Nanobody variants against a Brevundimonas DUF2442 domain

The target was a DUF2442 domain-containing protein from an unclassified Brevundimonas.

Target sequence: MTEIRMVEARRVRALDGYRLEIVFDDDTVGVIDLTDFVGLGEVTEPLRDPAYFRRVFVEMGTPTWPNGCNIDPINAQMTMREAGTLRAVSAAV

Starting nanobody, numbered sequentially along the chain: QVQLQESGGGLVQAGGSLRLSCAASGSDVSLNILTWYRQAPGKQREWVATMSKGGLTMYASSVEGRFTLSRDNAKNTVYLQMNSLKPEDTAVYYCNLDRDGKEYWGQGTQVTVSS

A model of the two together, with the target as the first chain:
């Protein structure tokens, strides 16, 4: 059974290849791949442009793009944990 | 032969909640991209929300913060929890499964939100 943790994103950073690094407020970090979403509709079509993809920011604990496209941080962390790619922030320093 | 069955639609007052279900057979929901679309009378079909093969979710801006996707792999079902419903959410909601570029559609379920 997947453990659900109430987390928020603290920071986000766009990487190459439609990947996003997210640091969570419980001092974990991971990377997600957004390839499956590119081109699904008007909200996700701009993500195809690398310059636009890099404009991601955190709004009220949520990774968000200027057009309102966003990622649920609880869901994102859970997928990272399930995939075995979630890591503790080293030394939290 | 992939088949999708939507359920959970109905009539609800504005501000209310509904939970839609999309039960799949013929392919596992966890191996495919699952999307909800909706179509109001006289309008083009609109993307609502998508769950990736890895279980990551994204939402249209019109439903952000109000709708939540989840899945139950044991039941091979994807859910759309719809909260804080508005009259403009009134539409037929369709489940779509994309397997390697091939799309499969359910028959749709009607959601009607009265003011």
């Amino acid at each position: 059974m997947t453990e659900i943790r109430m987390v928020e994103a603290r920071r986000v950073r766009a990487l190459d290849g439609y990947r996003l690094e997210i640091v969570f407020d419980d001092d974990t970090v991971g990377v997600i791949d957004l390839t499956d979403f590119v081109g699904l509709g008007e909200v996700t079509e701009p993500l195809r442009d690398p310059a636009y993809f890099r404009r991601v920011f955190v709004e009220m604990g949520t990774p968000t793009w200027p057009n309102g496209c966003n990622i649920d941080p609880i869901n994102a962390q859970m997928t990272m944990r399930e995939a075995g790619t979630l890591r503790a922030v080293s030394a939290a320093v | 032969q992939v088949q999708l069955q939507e359920s959970g639609g109905g009539l609800v007052q504005a501000g209310g909640s509904l939970r839609l279900s999309c039960a799949a057979s013929g392919s596992d929901v966890s191996l495919n991209i699952l999307t909800w679309y909706r179509q109001a009378p006289g309008k083009q079909r609109e993307w609502v929300a998508t769950m990736s093969k890895g279980g990551l979710t994204m939402y249209a801006s019109s439903v952000e913060g109000r709708f939540t996707l989840s899945r139950d792999n044991a039941k091979n079902t994807v859910y759309l929890q719809m909260n804080s419903l508005k009259p403009e959410d009134t539409a037929v909601y369709y489940c779509n499964l994309d397997r390697d570029g091939k799309e499969y559609w359910g028959q749709g379920t009607q959601v009607t939100v009265s003011s």

All structures and binding changes here were predicted by a computational model, and none was measured.

Variant 1. The Y59M swap replaced Tyr59, in the nanobody's CDR2, which only grazed the target's Val43 and Asn70. The predicted call was reduced binding relative to the starting design, which remained the baseline. Met59 found no lasting contact with the target. Binder Met58 picked up target Ile71, but binder Thr57 lost a hydrogen bond to target Asn75. Methionine apparently offered nothing to make up for that disturbance of the loop.

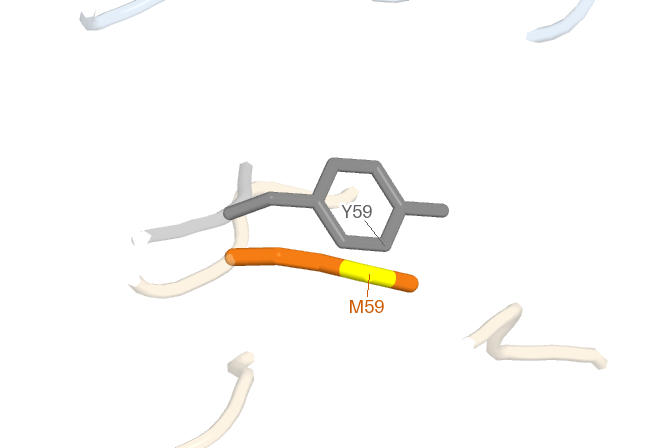
Y59M, with no target residue near enough to draw; close-ups show the old side chain in gray, the new one in orange and any target residues in blue. These views use one predicted model apiece and draw its polar contacts as dashes; only those that persist from model to model count as bonds in the text.

Variant 2. L56K put a lysine in place of CDR2's Leu56, which rested against the target's Ile32, Phe37 and Ala76. The model's estimate was that this greatly weakened binding, and the baseline stood. No reliable bound arrangement emerged, so there were no new contacts to read. The leucine's partners were all nonpolar, and a charged amine placed among them would probably lose its surrounding water with little in return.

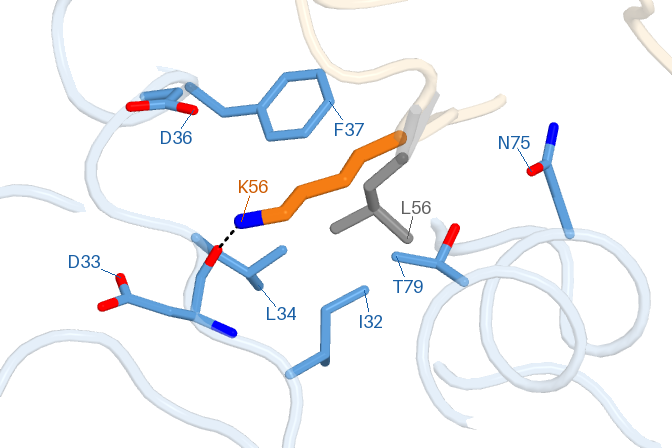
L56K, with target residues including Ile32, Asp36, Phe37 and Thr79.

Variant 3. Y59R exchanged the binder's Tyr59, with its faint touch on target Val43 and Asn70, for arginine. The predicted direction of binding was sharply upward, and Y59R entered the baseline. Arg59 made several hydrogen bonds with target Asn70, one of them backbone to backbone, and lay against target Asp72, forming a salt bridge with it. Its neighbors also engaged further: Thr57 bonded backbone to backbone with target Asp72, Leu56 reached target Thr79, and Met58 reached target Leu47. Asn70 belongs to a target strand, and the long, positive side chain likely helped seat CDR2 along it.

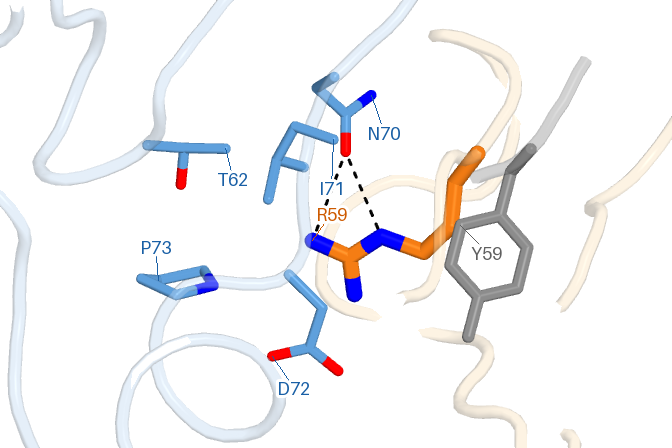
Y59R, with the target's Thr62, Asn70, Ile71, Asp72 and Pro73.

Variant 4. L56I changed the binder's Leu56, then touching target Ile32, Phe37, Ala76 and Thr79, to its isomer. Upon this swap, the complex was predicted to form more readily, and the baseline became L56I/Y59R. Ile56 kept Ile32, Phe37 and Thr79, and in this model touched target Ile71 in place of Ala76. Isoleucine is about as hydrophobic as leucine but branches closer to the backbone, so the gain probably came from a better-shaped fit to this nonpolar patch.

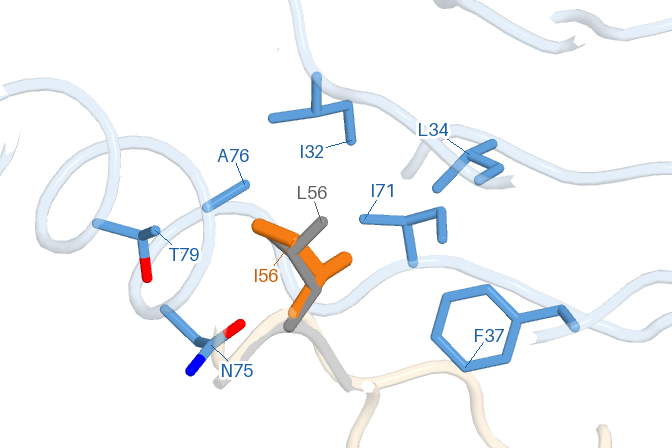
L56I, with target residues including Ile32, Phe37, Ile71, Ala76 and Thr79.

Variant 5. R59A trimmed the binder's Arg59, which hydrogen-bonded to target Asn70 and paired with target Asp72, to a methyl group. The computed verdict was a large loss of binding, so arginine stayed. Ala59 preserved the backbone bonds to Asn70 but lost the side-chain bond and all contact with Asp72. Binder Ile56 also slipped off target Ile71, and binder Thr57 stopped resting on Asp72, although Met58 gained Asn70. Backbone pairing alone seemed insufficient to hold the loop snugly.

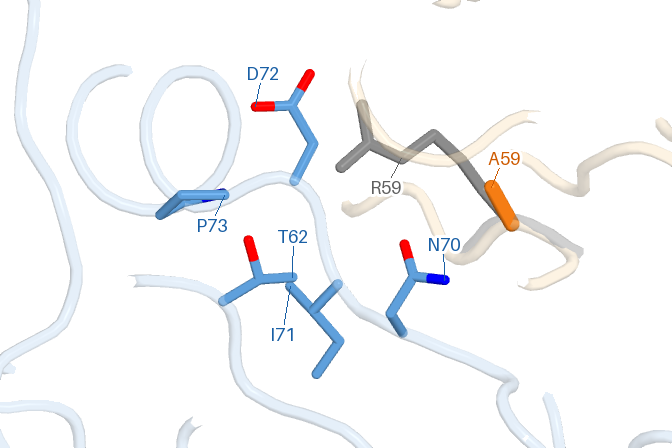
R59A, with target Asn70, Asp72 and nearby residues.

Variant 6. R59S substituted a small hydroxyl-bearing side chain for the same arginine, the partner of target Asn70 and Asp72. The expectation from the model was much weaker binding, and the swap was dropped. Ser59 retained the same kinds of hydrogen bond to Asn70 that arginine had made, yet it did not reach Asp72. Binder Ile56 again lost target Ile71, while binder Thr57 leaned on target Asn75 instead of Asp72. Satisfying Asn70 was apparently only part of the arginine's contribution.

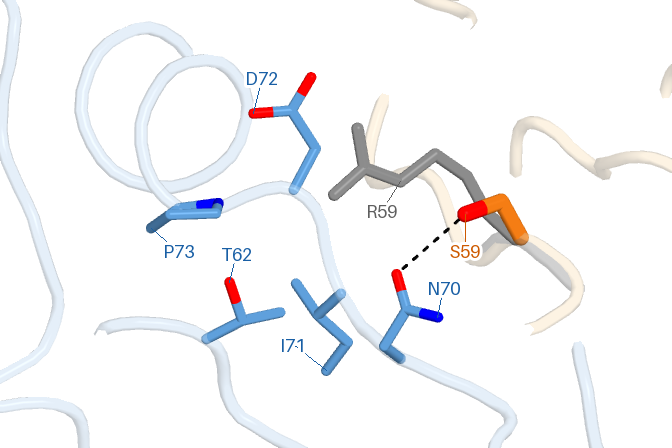
R59S, with the target's Asn70, Ile71 and Asp72 among the residues drawn.

Variant 7. S52A removed the hydroxyl from CDR2's Ser52, which sat against the target's helical Asp36 and Phe37. Predicted binding moved downward, leaving the baseline as it was. Ala52 touched the same two residues, and the only shift was that binder Thr57 rested on target Asn75 rather than Asp72. These contacts did not clearly explain the loss. A serine hydroxyl can brace a loop from within, which was one possible reason.

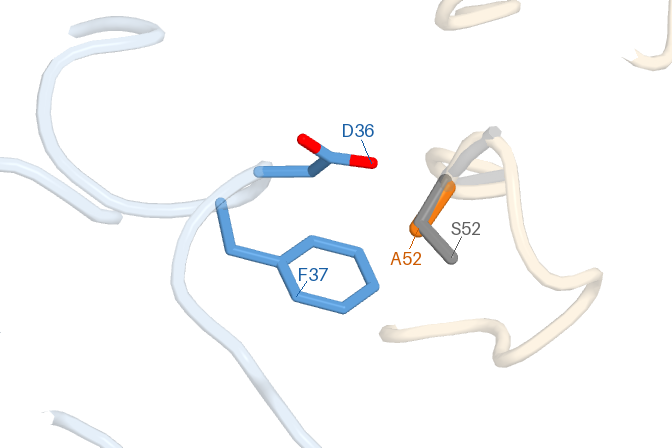
S52A, with the target's Asp36 and Phe37.

Variant 8. R59N offered a short, neutral amide where the binder's Arg59 had engaged target Asn70 and Asp72. With this swap, the modelled complex formed less readily, and Arg59 was retained. The drop was smaller than with alanine or serine. Asn59 kept the hydrogen bonds to Asn70 and missed Asp72, and binder Thr57 shifted its packing from Asp72 to target Asn75. This time binder Ile56 held on to target Ile71, which may have softened the loss.

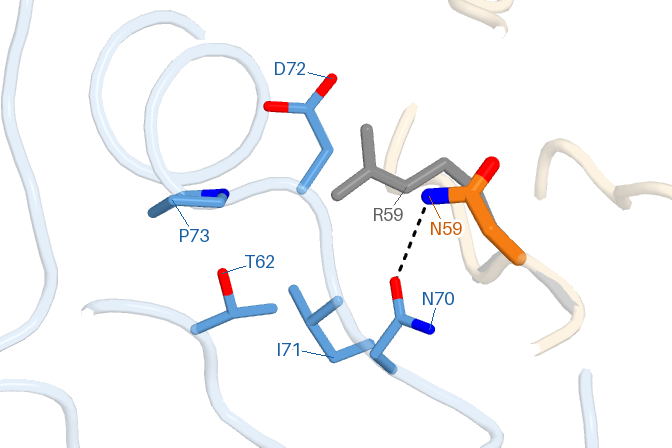
R59N, with target Asn70, Asp72 and their neighbors.

Variant 9. M58V shortened CDR2's Met58, which nestled among the target's Phe37, Leu47, Trp65, Cys69 and Ile71. The call from the model was greatly reduced binding, and the baseline did not change. The nanobody could not be placed on the target with confidence. Valine is hydrophobic too, but it is short and branched, and it probably could not reach into a pocket that methionine's long, flexible chain had filled.

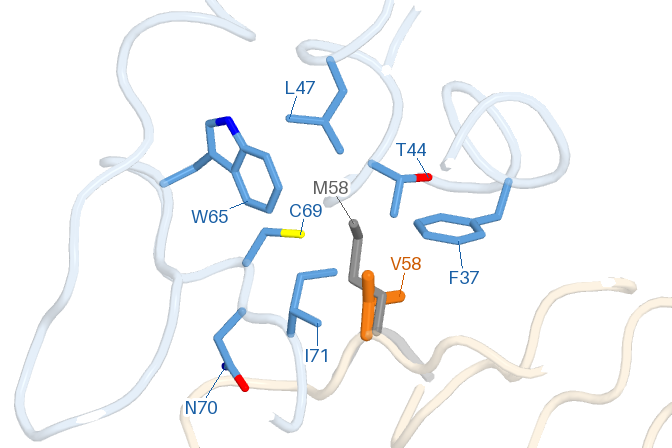
M58V, with target residues including Phe37, Leu47, Trp65, Cys69 and Ile71.

Variant 10. I33F introduced an aromatic ring at CDR1's Ile33, which by then touched the target's Asp36 and Leu40. The model suggested that this weakened binding severely, so isoleucine stayed. Phe33 still touched both residues, and the losses fell on CDR2. There, Thr50 lost target Leu40, Ser52 lost target Asp36, and Lys53 lost its salt bridge to Asp36. The bulkier ring likely propped the neighboring loop away from this part of the target.

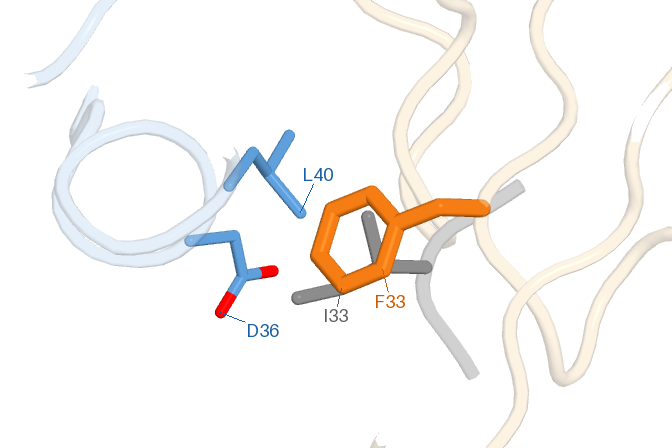
I33F, with the target's Asp36 and Leu40.

Variant 11. I33H placed a smaller, more polar ring at the binder's Ile33, beside target Asp36 and Leu40. The computed trend in binding was downward, less steeply than with phenylalanine, and the swap was set aside. His33 kept both contacts, but binder Thr50 again lost Leu40, and binder Lys53 lost its salt bridge and its backbone hydrogen bond to Asp36. Two different rings had now disrupted the same neighbors, suggesting that the space suited a compact aliphatic side chain.

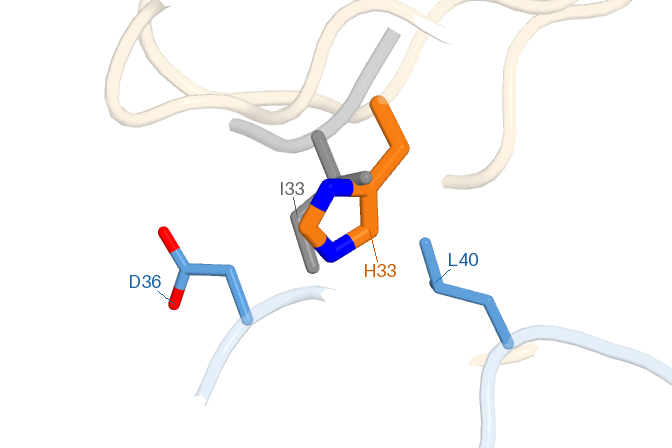
I33H, with the target's Asp36 and Leu40.

Variant 12. R59W put a large aromatic group in place of the binder's Arg59, which spanned target Asn70 and Asp72. Upon the swap, the complex was expected to form far less readily, and the baseline held. Trp59 kept the backbone bonds and lay against both residues, but offered neither the side-chain hydrogen bond nor the salt bridge. Binder Ile56 lost target Ile71, while binder Met58 gained Asn70. Merely reaching Asp72 was apparently not enough, and arginine's combination of length, flexibility and polar, positive tip seemed to matter.

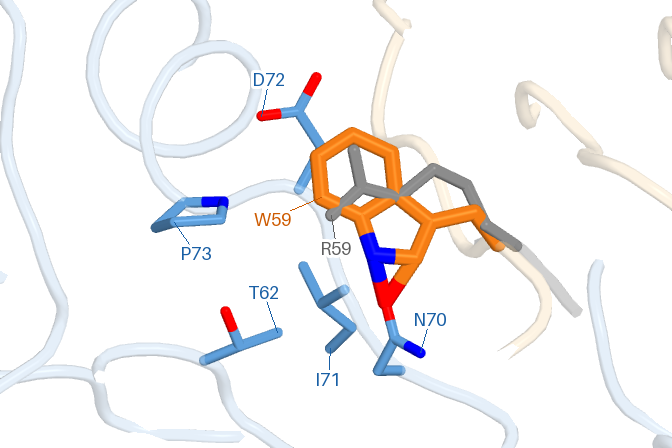
R59W, with target residues including Asn70, Ile71 and Asp72.

Variant 13. M58F enlarged the binder's Met58 within the pocket of target Phe37, Leu47, Trp65, Cys69 and Ile71. The predicted result was a steep reduction in binding, so methionine was kept. As with valine, the model found no trustworthy bound structure. Since a smaller and a bulkier hydrophobic residue had both fared badly, the pocket probably selected for shape, accommodating a slender chain that could bend better than a rigid ring.

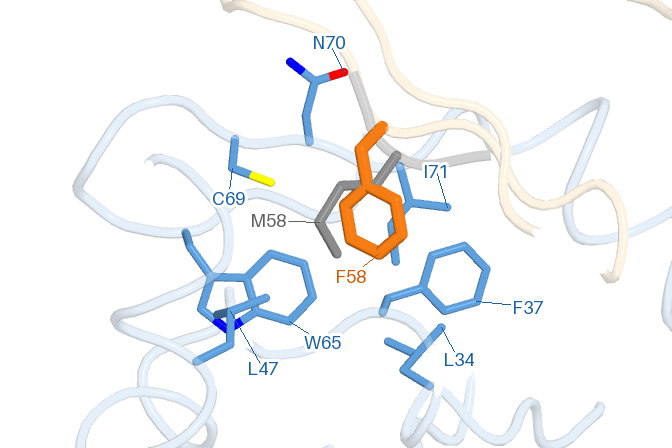
M58F, with the target's Phe37, Leu47, Trp65, Cys69 and Ile71 among the residues drawn.

Variant 14. T57V replaced the hydroxyl of CDR2's Thr57 with a methyl group. The threonine had rested on target Asp72 and made backbone hydrogen bonds with Asp72 and Asn75. The model's estimate was that the swap strengthened binding, and the baseline became L56I/T57V/Y59R. Val57 kept those contacts and also lay against Asn75, while the binder's framework Thr68 gained a hydrogen bond to Asp72. The hydroxyl had no target partner in the previous baseline, so a nonpolar group of similar shape may have been easier to bury. Binder Arg59 lost its salt bridge to Asp72 but still touched it, a sign that its value probably went beyond that one ion pair.

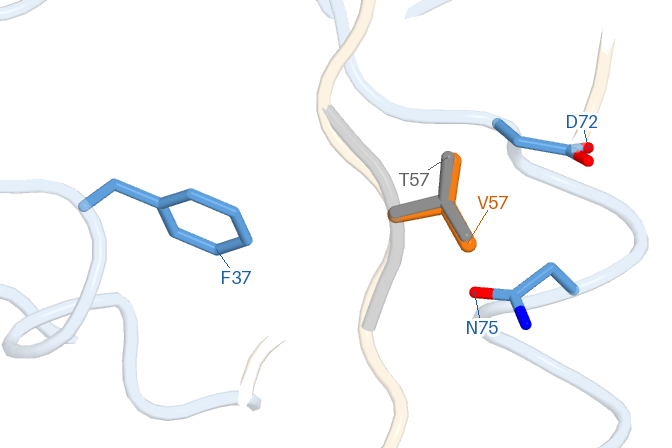
T57V, with the target's Phe37, Asp72 and Asn75.

Variant 15. I56Y brought a tyrosine to the binder's Ile56, which in this baseline touched target Ile32, Phe37, Ile71, Ala76 and Thr79. Predicted binding showed no clear movement in either direction, and isoleucine remained. Tyr56 gave up Ile71, reached target Met80 and kept the other partners, while binder Arg59 regained its salt bridge to target Asp72. Gains and losses may have balanced. Unlike position 58, this site appeared to have room for a ring.

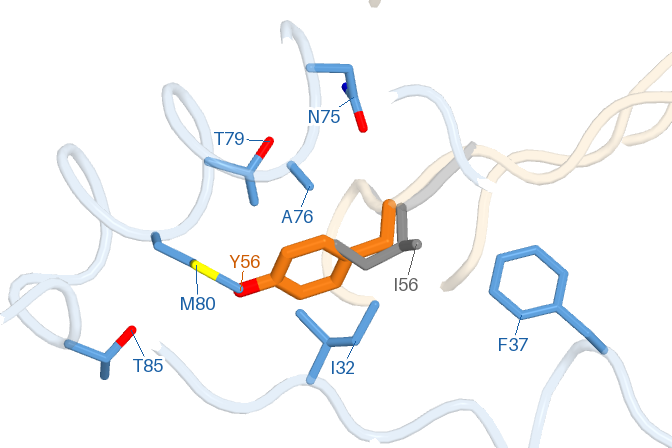
I56Y, with target residues including Ile32, Phe37, Ala76, Thr79 and Met80.

Variant 16. V57K put a positive charge at the binder's Val57, which lay against target Asp72 and Asn75 and bonded to both through the backbone. With lysine there, the complex was predicted to form much less readily, and valine was kept. Lys57 preserved the backbone bonds and the contact with Asn75, but it neither rested on Asp72 nor formed a salt bridge with it. Binder Thr68 lost its bond to Asp72, and binder Ile56 lost target Ile71. Binder Arg59 recovered its salt bridge, and both it and Met58 settled against target Asn70, without rescuing the variant. A short, branched side chain probably fitted here better than a long, charged one.

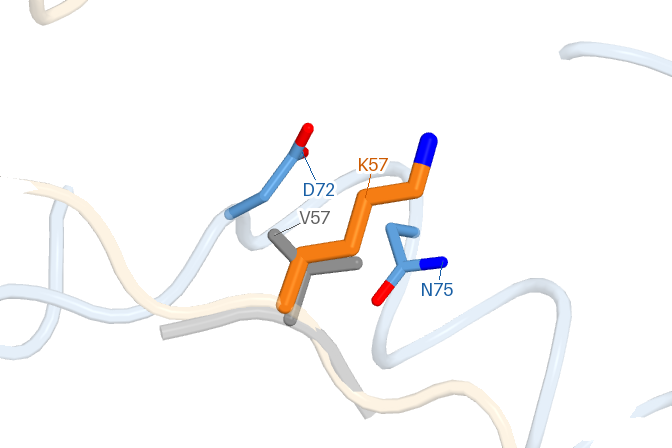
V57K, with the target's Asp72 and Asn75.

The best design was L56I/T57V/Y59R, with all three swaps in CDR2. It had a confidently modelled interface and was predicted to bind far better than the starting nanobody.

Final sequence: QVQLQESGGGLVQAGGSLRLSCAASGSDVSLNILTWYRQAPGKQREWVATMSKGGIVMRASSVEGRFTLSRDNAKNTVYLQMNSLKPEDTAVYYCNLDRDGKEYWGQGTQVTVSS

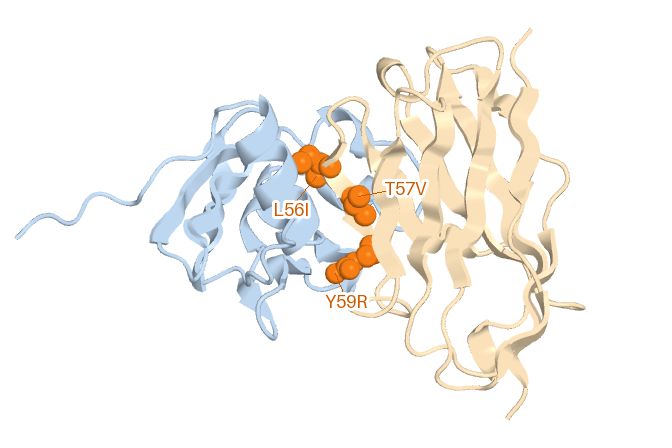
The whole final complex, with the target in pale blue, the binder in pale orange and the side chains changed by L56I/T57V/Y59R as orange spheres.

For this target, the predictions favored an interface carried by binder positions 56 to 59, with the backbones of 57 and 59 paired to target Asp72 and Asn70. Position 56 called for a largely nonpolar side chain against target Ile32, Phe37 and Ile71: isoleucine improved on leucine, and tyrosine did about as well as isoleucine. Position 57 favored compact, nonpolar valine. Position 58 needed methionine, among the residues tried, for the pocket around target Leu47, Trp65 and Cys69. Position 59 favored arginine, reaching across target Asn70 to Asp72. Near target Asp36, the predictions favored keeping binder Ile33 and Ser52, with Lys53 left free to form its salt bridge.

The swaps to avoid, on these predictions, were lysine at 56 or 57, valine or phenylalanine at 58, rings at 33, alanine at 52, and short or uncharged replacements for Arg59.